An antibody against SdhE, mutation by mutation

Our target is FAD assembly factor SdhE from Acetobacteraceae: MPPVTIPDEAPGDAETLPPRQRRMLFRALHRGTKECDLMLGGFVRRNIADFSGPELAELERILEMPDVDLTDWLSGRRPVPEEARGPLLDRIISAAGEPGSGMPDEIR

The starting antibody, heavy chain then light chain, each numbered sequentially from its own first residue: VH: QVQLQQPGAELVKPGASVKLSCKASGYTFTDYLMNWVKQRPGQGLEWIGNIYPYNGRTNYNEKFKRKATLTVDTSSSTAYMQLSSLTSDDSAVYYCVRIDPLDPGKVYWGQGTLVTVSA VL: DIVMTQAAPSVSVTPGESVSISCRSSKSVYDDLGLNVLYWFLQRPGQSPQLLIYRASRRASGVPDRFSGSGSGTAFTLRISRVEAEDVGVYYCLQSDLNSLTFGAGTKLELK

The two are predicted to dock like this:
């Protein structure tokens, strides 16, 4: 079994984030389904250090949405209703749908 | 200063239930996972489960899924574990511990509650 | 389920000398998000466990540099140099991810 080297720095390291962003990252990663944790949480971890104020505000709204809806939207099972749409959610859905993007294949 | 305060001991009868508490202070209670760990006298550490206080979501070790129930009261920053249908095998020290992989270098243990199940 | 194995239930060492404690996992300890963490704890007699090492090799705050961790994948080692009386206790490895923790059975350190 070959040794695995962890990169020196991971994007969105919780120890370097301001308290608000760190709280949001923890919430994104603790959703309760593996698919949602990986798709939503993974995107947030990779990008949260660079979110603008409007993106953080939208993230707060996204984090309050039901896991079932988020999982269905991120997996493409149901369309996003207009009242839930926003630039950040669109980015997250786009990232989750990219084959070979580095998104973990949680079973297909 | 982060502290997790647990009662020192509980004496309970077989077949009964007990609800153990863990009062957190010195940090934002809802930001971190809270774990519970069992240690029988002279024995190793066993993970029971965890809870995310922000939304109440739990994960359990399968061994304890029918034994333990984890809850929180965010208004008092207190985590709880109820142990049901107690037997002598449940006699142990029970720790709450803040371990979270998003902040792995900062781990805090309670002092433990000794549960003694005796007729 | 991941299983963490500490093959030695105890080790004995002469004060001032060095000792290594081994831990193996049944599955590789890594993931693409870096959330699978390997820890080492010391539990001194009558005390709660104390964090020594996280992420296999990072020392926790206040832990002397006599303690070092190494390893990757499925094999991990805690090395204690210049062992002192205060190092007596039981050493546990622990693997964590977001969903679960798994402890090794522990290795008791005793002085000769």
């Amino acid at each position: 079994m070959p040794p695995v080297t962890i990169p020196d720095e991971a994007p969105g390291d919780a120890e370097t984030l301001p308290p608000r962003q760190r709280r949001m990252l923890f919430r994104a990663l603790h959703r309760g389904t593996k698919e949602c944790d990986l798709m939503l949480g993974g995107f947030v971890r990779r990008n949260i250090a660079d979110f603008s104020g409007p993106e953080l505000a939208e993230l707060e709204r996204i984090l309050e949405m039901p896991d079932v809806d988020l999982t269905d939207w991120l997996s493409g099972r149901r369309p996003v209703p207009e009242e839930a749409r926003g630039p950040l959610l669109d980015r997250i859905i786009s990232a989750a749908g990219e084959p070979g993007s580095g998104m973990p294949d949680e079973i297909r | 200063q982060v502290q997790l305060q647990q009662p020192g001991a509980e004496l309970v009868k077989p077949g009964a239930s007990v609800k153990l508490s863990c009062k957190a202070s010195g940090y934002t209670f809802t930001d971190y996972l809270m774990n519970w760990v069992k240690q029988r006298p002279g024995q190793g550490l066993e993970w029971i489960g965890n809870i995310y206080p922000y939304n109440g979501r739990t994960n359990y070790n399968e061994k304890f899924k029918r034994k333990a129930t984890l809850t929180v009261d965010t208004s008092s920053s207190t985590a709880y574990m109820q142990l049901s249908s107690l037997t002598s095998d449940d006699s142990a020290v029970y720790y709450c511990v803040r371990i979270d992989p998003l902040d792995p270098g900062k781990v805090y243990w309670g002092q433990g509650t000794l549960v003694t199940v005796s007729a | 389920d991941i299983v963490m194995t500490q093959a030695a239930p105890s080790v004995s060492v002469t004060p001032g000398e060095s000792v290594s404690i081994s831990c193996r996992s049944s599955k590789s300890v890594y993931d693409d998000l870096g959330l699978n963490v390997l820890y080492w704890f010391l539990q001194r007699p009558g005390q709660s466990p104390q964090l020594l090492i996280y992420r296999a090799s990072r020392r926790a705050s206040g832990v002397p540099d006599r303690f070092s961790g190494s390893g990757s994948g499925t094999a991990f080692t805690l090395r204690i140099s210049r062992v002192e009386a205060e190092d007596v206790g039981v050493y546990y490895c622990l693997q964590s991810d977001l969903n679960s923790l798994t402890f090794g059975a522990g290795t008791k350190l005793e002085l000769k």

Structures and outcomes here are all computed, not measured: each effect comes from comparing how a structure prediction model rates the interfaces of two designs.

1. We begin in the first light-chain binding loop, CDR-L1, with two mutations made together: p.Asp32Trp and p.Leu33Asp. In the starting design, our first reference, light-chain Asp32 has no steady contact with the target. Its neighbor Leu33 lies against target Arg45 and hydrogen-bonds to it through its own backbone. With both changes in place, computed binding goes down, so the reference stays as it is. The model can't settle on a dependable placement for either new side chain, so we have no new contacts to read. Losing leucine's nonpolar surface probably hurts, but the pair can't tell us how much each mutation contributes.

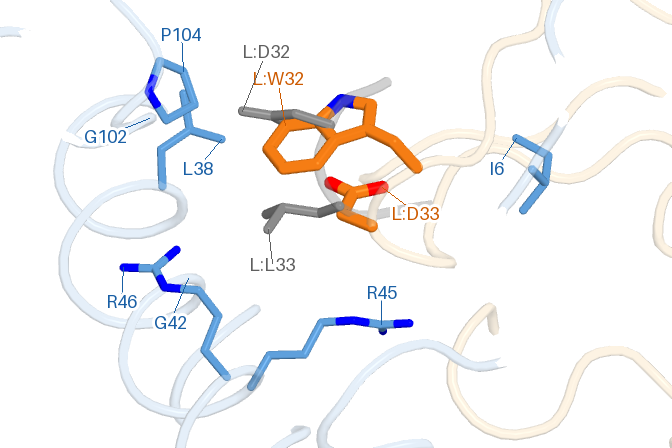
Light-chain p.Leu33Asp and p.Asp32Trp laid onto the earlier design's pose, with old side chains gray, new ones orange and target residues, including Leu38, Gly42 and Arg45, blue. Dashes in these pictures mark polar contacts in a single prediction; some don't hold up in repeat predictions, and the text doesn't count them.

2. Now to the heavy chain's third loop, CDR-H3, and a single mutation, p.Asp103Glu. The aspartate forms a salt bridge with target Arg22, but it also sits close to target Glu15, which carries the same negative charge. Glutamate keeps the charge and adds one carbon of length. Predicted affinity increases, and Glu103 joins the reference. The antibody shifts a little in the model; the salt bridge to Arg22 remains, while the close approach to Glu15 is no longer seen. The likely reason is that the longer side chain can reach the arginine with less repulsion from the glutamate.

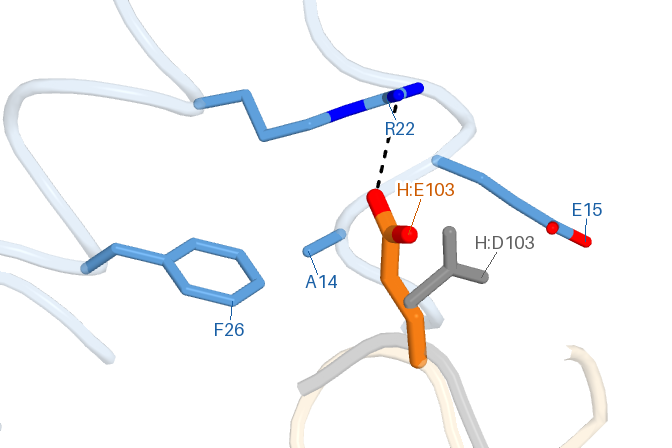
Heavy-chain p.Asp103Glu with target Ala14, Glu15, Arg22 and Phe26.

3. This round pairs heavy-chain p.Asp31Trp, in CDR-H1, with light-chain p.Tyr30Arg, in CDR-L1. Heavy-chain Asp31 rests against target Arg23, and light-chain Tyr30 has no steady partner on the target. The result is a large drop in computed binding, and neither mutation is kept. Neither new residue gets a placement we can trust. Tryptophan is big and aromatic but uncharged, so it probably gives up the attraction between Asp31 and a positive arginine. Still, the light-chain change came along too, and this round alone can't clear it of blame.

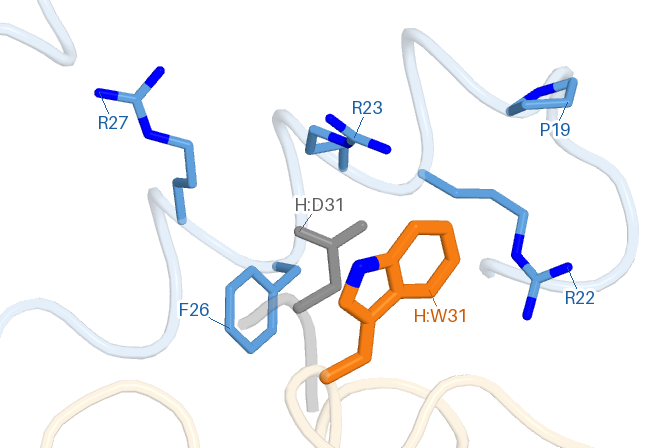
Heavy-chain p.Asp31Trp with target Arg22, Arg23, Phe26 and Arg27.

4. We stay at heavy-chain position 31, this time with one mutation only: p.Asp31Gln. The old residue is the same aspartate against target Arg23. Glutamine is polar and only slightly larger, but it has no charge. Predicted affinity again decreases by a wide margin, and Asp31 stays in the reference. The model offers no reliable position for Gln31, so the contacts themselves can't explain the loss. Since a bulky aromatic and a modest polar residue both do badly here, the missing negative charge is the simplest inference.

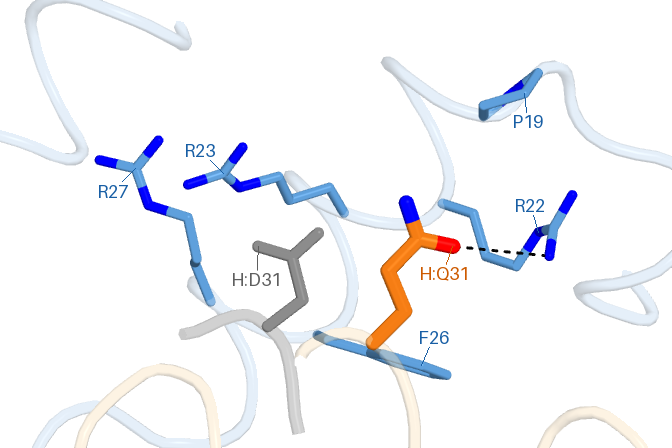
Heavy-chain p.Asp31Gln with target Arg22, Arg23, Phe26 and Arg27.

5. Back in CDR-L1, two light-chain mutations arrive together: p.Asp31Arg and p.Leu33Thr. Light-chain Asp31 makes no steady contact. Leu33 lies along target Arg45 and Arg46 and keeps its backbone hydrogen bond to Arg45. Computed binding goes down, and the reference is unchanged. Once more the new side chains have no trustworthy placement. Threonine is smaller and more polar than leucine, so reduced nonpolar contact is a fair guess, though Arg31 may share the responsibility.

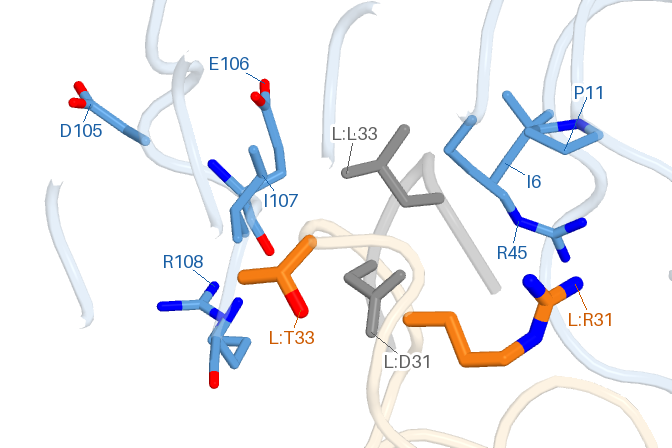
Light-chain p.Leu33Thr and p.Asp31Arg laid onto the earlier design's pose, with target Ile6, Pro11 and Arg45 among the residues drawn.

6. Here one mutation falls on each chain: heavy-chain p.Leu33Ser in CDR-H1 and light-chain p.Leu35Asp in CDR-L1. Heavy-chain Leu33 packs against target His30, and light-chain Leu35 against target Leu29. Both leucines give way to polar residues, and predicted affinity increases, so both mutations enter the reference. After a shift in pose, Ser33 only grazes target Phe26 and His30, while light-chain Asp35 forms a salt bridge with target Arg45. Heavy-chain Tyr54 also picks up Phe26 and a side-chain hydrogen bond to the backbone of Arg27. The new charge pairing probably helps, but the two mutations were never tested apart.

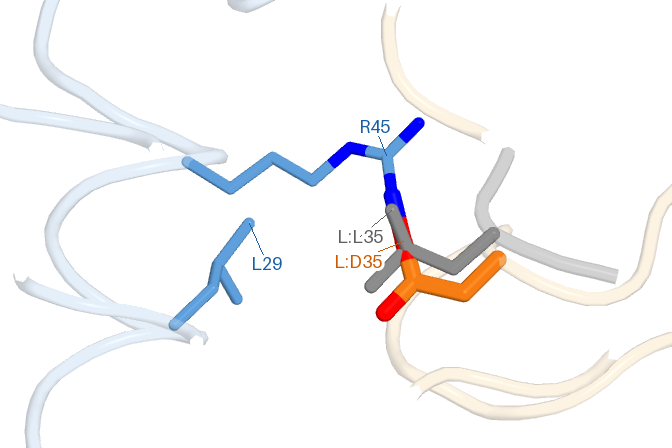
Light-chain p.Leu35Asp with target Leu29 and Arg45.

7. Next comes heavy-chain p.Leu102Phe, in CDR-H3. Leu102 is well buried, touching target Ala14, Arg22, Leu25, Phe26 and Leu29. Phenylalanine is also nonpolar, but it is larger, flat and aromatic. Computed binding goes down sharply, and the reference keeps Leu102. The model finds no dependable arrangement for the new ring. One plausible reading is that the surroundings, as they stand in this reference, don't easily accommodate the extra bulk.

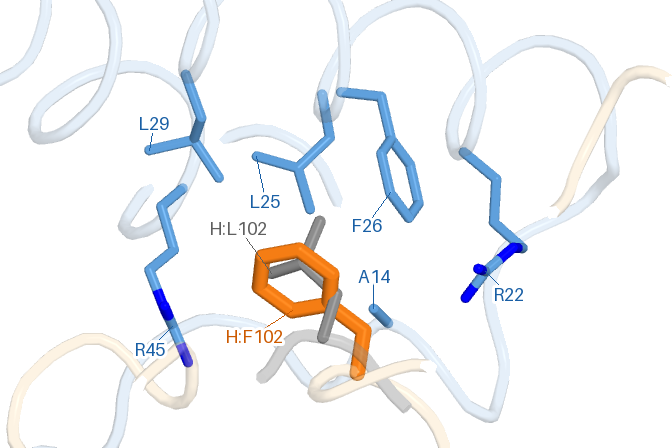
Heavy-chain p.Leu102Phe with target Ala14, Arg22, Leu25, Phe26, Leu29 and Arg45.

8. Light-chain position 33 now gets a mutation of its own, p.Leu33Gln. In the current reference, Leu33 packs on target Leu38 and Gly42, and its backbone still hydrogen-bonds to Arg45. Predicted affinity decreases, and Leu33 stays. This time the model does place the new residue: the backbone hydrogen bond survives, but the packing on Leu38 and Gly42 is gone. Nearby, light-chain Leu98 also loses its contact with target Asp37. With the hydrogen bond intact, the likely cost is leucine's nonpolar packing, which polar glutamine replaces poorly.

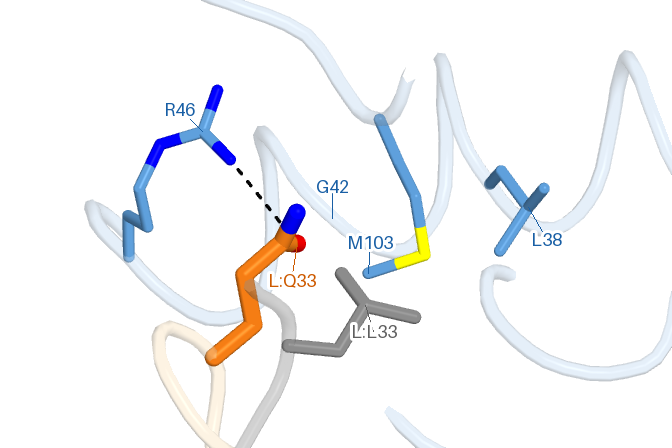
Light-chain p.Leu33Gln with target Leu38, Gly42, Arg46 and Met103.

9. We return to CDR-H1 for heavy-chain p.Thr30Asp. Thr30 sits at the edge of the interface, lightly brushing target Phe26 and Arg27. The mutation adds a negative charge, and computed binding goes up; Asp30 is carried forward. Yet the new residue only skims Phe26. As the pose shifts, heavy-chain Leu102 gains contact with target Arg45, while light-chain Leu33 lets go of Leu38 and light-chain Asp35 loses its salt bridge with Arg45. These contacts don't explain the gain, and it is better to leave it open.

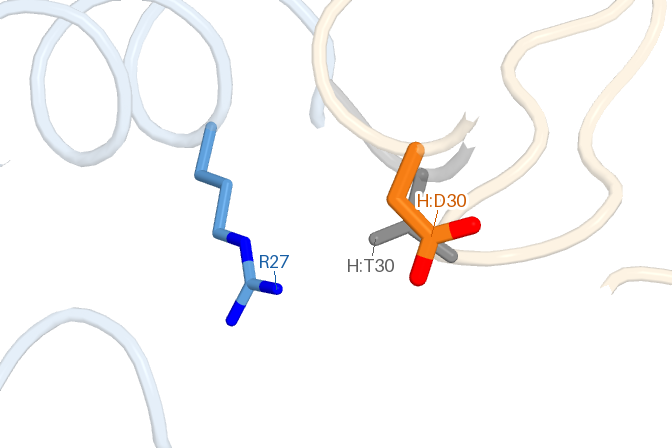
Heavy-chain p.Thr30Asp with target Arg27.

10. Heavy-chain p.Leu102Phe comes round again, now on the updated reference. Leu102 packs on target Ala14, Arg22, Leu25, Phe26, Leu29 and Arg45, and its backbone hydrogen-bonds with the backbone of Ala14. Predicted affinity decreases, though less severely than when this mutation was first tried, and leucine remains. The pose moves, and Phe102 holds on to only Leu29 and Arg45. The larger ring probably still fits poorly among its neighbors, costing most of the contacts that leucine had.

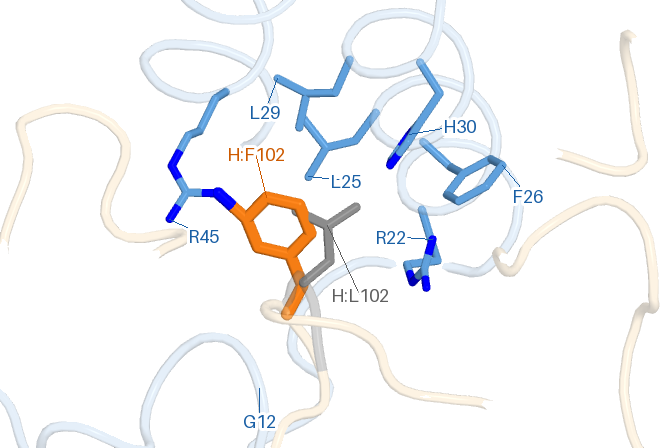
Heavy-chain p.Leu102Phe in the updated design, with target Arg22, Leu25, Phe26, Leu29, His30 and Arg45 among the residues drawn.

11. In CDR-H2, we try heavy-chain p.Tyr54Leu. Tyr54 does two jobs: its ring packs on target Phe26 and Arg27, and its side chain hydrogen-bonds to the backbone of Arg27 and His30. Computed binding falls a long way, and the tyrosine stays. Leu54 keeps only the packing on Arg27. The pose shifts too, and heavy-chain Arg57 trades its salt bridge with target Asp67 for one with target Asp37. Leucine has neither an aromatic ring nor a side-chain hydrogen-bonding group, so it probably can't do either job fully.

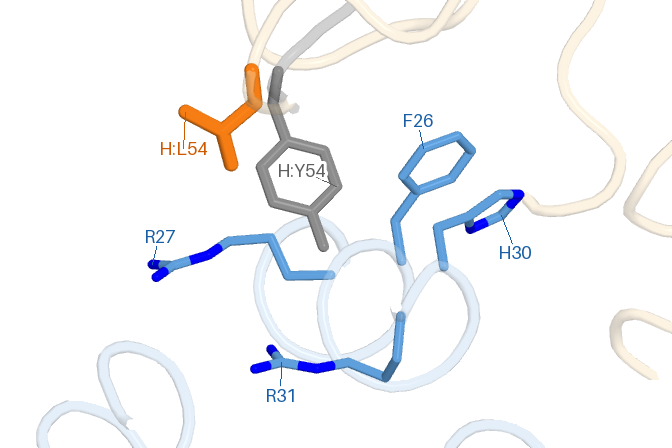
Heavy-chain p.Tyr54Leu with target Phe26, Arg27, His30 and Arg31.

12. Two neighbors in CDR-H3 change together: heavy-chain p.Asp100Glu and p.Pro101Phe. Asp100 forms a salt bridge with target Arg22, and Pro101 has no steady contact. Predicted affinity increases, and both mutations join the reference. In the shifted pose, Glu100 packs on target Phe26 and hydrogen-bonds to His30, leaving its salt bridge behind. Phe101 now lies against Leu29 and His30. Added nonpolar, aromatic surface is a reasonable explanation, but the two mutations have not been separated, so neither can claim the gain.

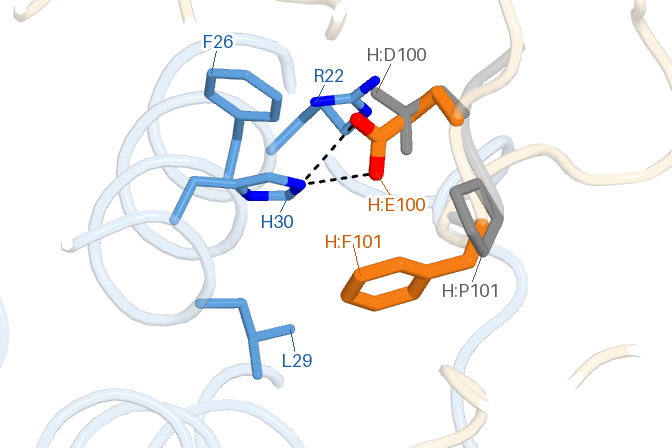
Heavy-chain p.Asp100Glu and p.Pro101Phe with target Arg22, Phe26, Leu29 and His30.

13. Heavy-chain position 103 is tested again, this time with p.Glu103Gly. In the present reference Glu103 holds its salt bridge with target Arg22, and it also lies against Glu15, with the two like charges close once more. Glycine removes the whole side chain, good and bad contacts alike. Computed binding drops heavily, so Glu103 stays. Gly103 merely grazes Glu15. Heavy-chain Glu100 swings over to form a salt bridge with Arg22, but gives up Phe26 and His30 to do it. Losing Glu103's own charge pairing with Arg22 likely outweighs any relief from repulsion.

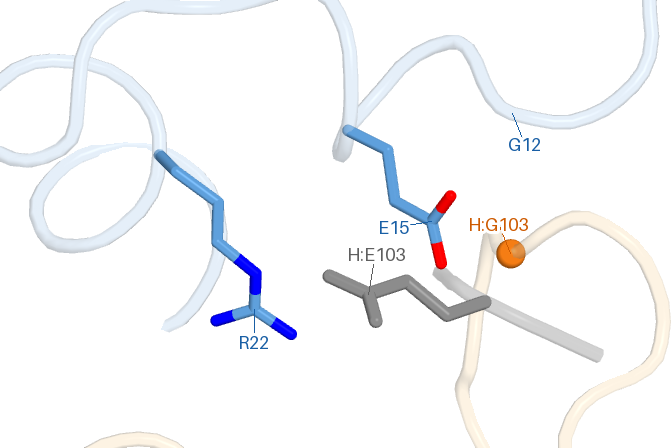
Heavy-chain p.Glu103Gly with target Gly12, Glu15 and Arg22.

14. Heavy-chain p.Leu102Phe gets another hearing, now beside Glu100 and Phe101. Leu102 packs on target Ala14, Arg22, Leu25 and Phe26, with the backbone-to-backbone hydrogen bond to Ala14 in place. Predicted affinity stays about level, and the reference keeps leucine. Phe102 retains all four packing contacts and adds Leu29, but that hydrogen bond no longer appears. The bulk that cost so much before now seems tolerable, which suggests that the fit depends on the neighboring residues.

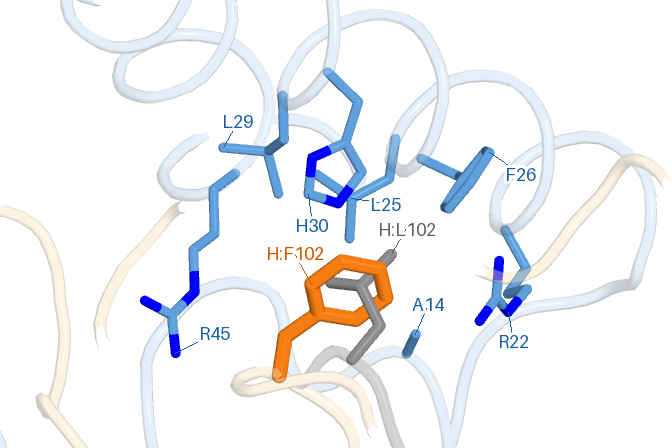
Heavy-chain p.Leu102Phe beside Glu100 and Phe101, with target Ala14, Arg22, Leu25, Phe26, Leu29, His30 and Arg45.

15. In CDR-L2 we meet light-chain p.Arg58Asn. Arg58 forms a salt bridge with target Asp13, and its side chain hydrogen-bonds to the backbone of Asp8. Asparagine is shorter and uncharged. Computed binding goes down by a large amount, and the arginine stays. Asn58 finds no steady contact at all. The pose shifts, and light-chain Asp35 regains its salt bridge with target Arg45, but that doesn't rescue the design. The probable cause is the loss of a long, positive side chain facing the target's acidic loop.

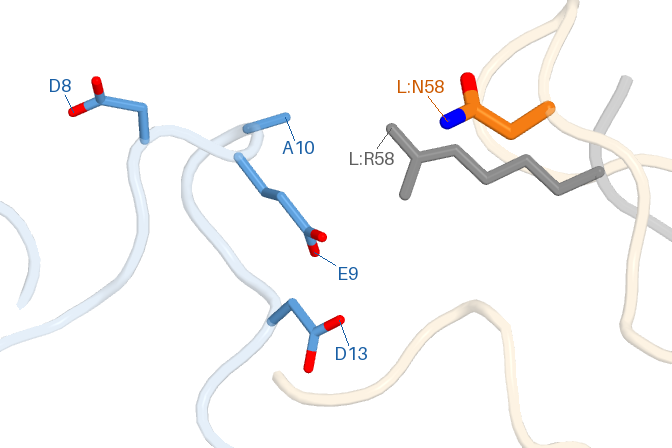
Light-chain p.Arg58Asn with target Asp8, Glu9, Ala10 and Asp13.

16. Finally, heavy-chain p.Glu100Arg reverses a charge in CDR-H3. Glu100 packs on target Phe26 and hydrogen-bonds to His30. Predicted affinity decreases steeply, and Glu100 stays in the reference. The model has no dependable placement for Arg100, so there are no new contacts to examine. Target Arg22 is close by, and a second positive charge there would probably be repelled.

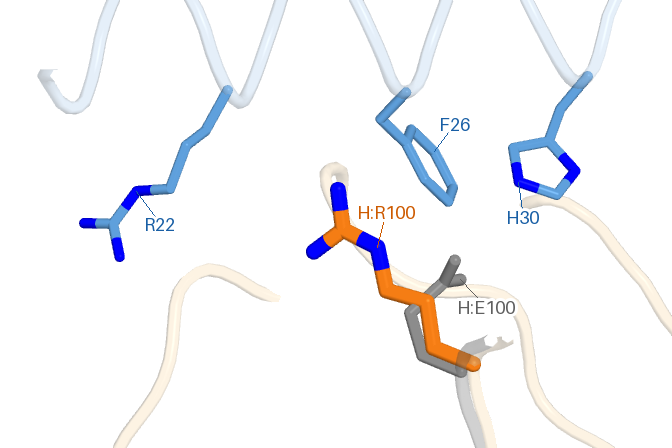
Heavy-chain p.Glu100Arg with target Arg22, Phe26 and His30.

The overall best is therefore the reference set in round twelve, with computed binding far above the starting design. It carries heavy-chain p.Thr30Asp, p.Leu33Ser, p.Asp100Glu, p.Pro101Phe and p.Asp103Glu, plus light-chain p.Leu35Asp: VH: QVQLQQPGAELVKPGASVKLSCKASGYTFDDYSMNWVKQRPGQGLEWIGNIYPYNGRTNYNEKFKRKATLTVDTSSSTAYMQLSSLTSDDSAVYYCVRIEFLEPGKVYWGQGTLVTVSA VL: DIVMTQAAPSVSVTPGESVSISCRSSKSVYDDLGDNVLYWFLQRPGQSPQLLIYRASRRASGVPDRFSGSGSGTAFTLRISRVEAEDVGVYYCLQSDLNSLTFGAGTKLELK

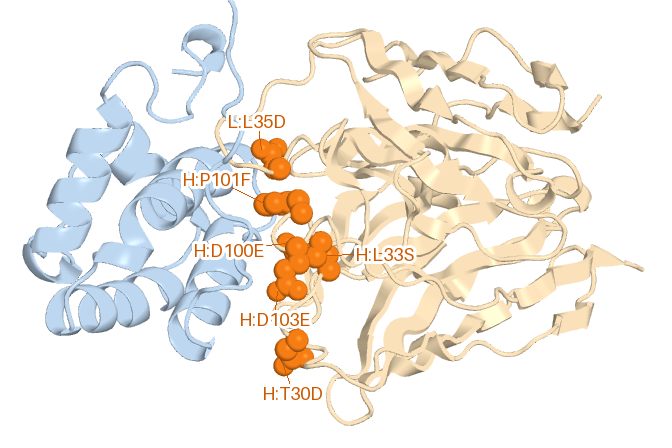
The whole final complex, with the target pale blue, the antibody pale orange and the side chains that differ from the start shown as orange spheres.

So what does this target want from a binder? Its helical face is rich in arginine, and the predictions favor acidic side chains opposite it: aspartate at heavy-chain 31, near Arg23, and glutamate at heavy-chain 103, paired with Arg22. Avoid neutral replacements at 31, and don't strip 103 back to glycine. At heavy-chain 100, glutamate is favored over arginine, but its advantage over aspartate was seen only together with Phe101.

Between the charges lies a nonpolar, aromatic patch around Phe26. Heavy-chain 54 wants tyrosine, which can both pack and hydrogen-bond; leucine falls short. Heavy-chain 102 wants a nonpolar side chain, with leucine the safer choice, since phenylalanine matches it only once Glu100 and Phe101 are present. Light-chain 33 favors leucine: glutamine does worse alone, and aspartate and threonine do worse in pairs.

The target's acidic loop asks for the opposite charge, so light-chain 58 should keep its arginine for Asp13 and Asp8. Some lessons stay tentative. Heavy-chain Ser33 and light-chain Asp35 are favored only as a pair, and heavy-chain Asp30 helps for reasons the contacts don't reveal. Overall, the predictions favor matching charge to each region, keeping the nonpolar packing and retesting a mutation when its neighbors change.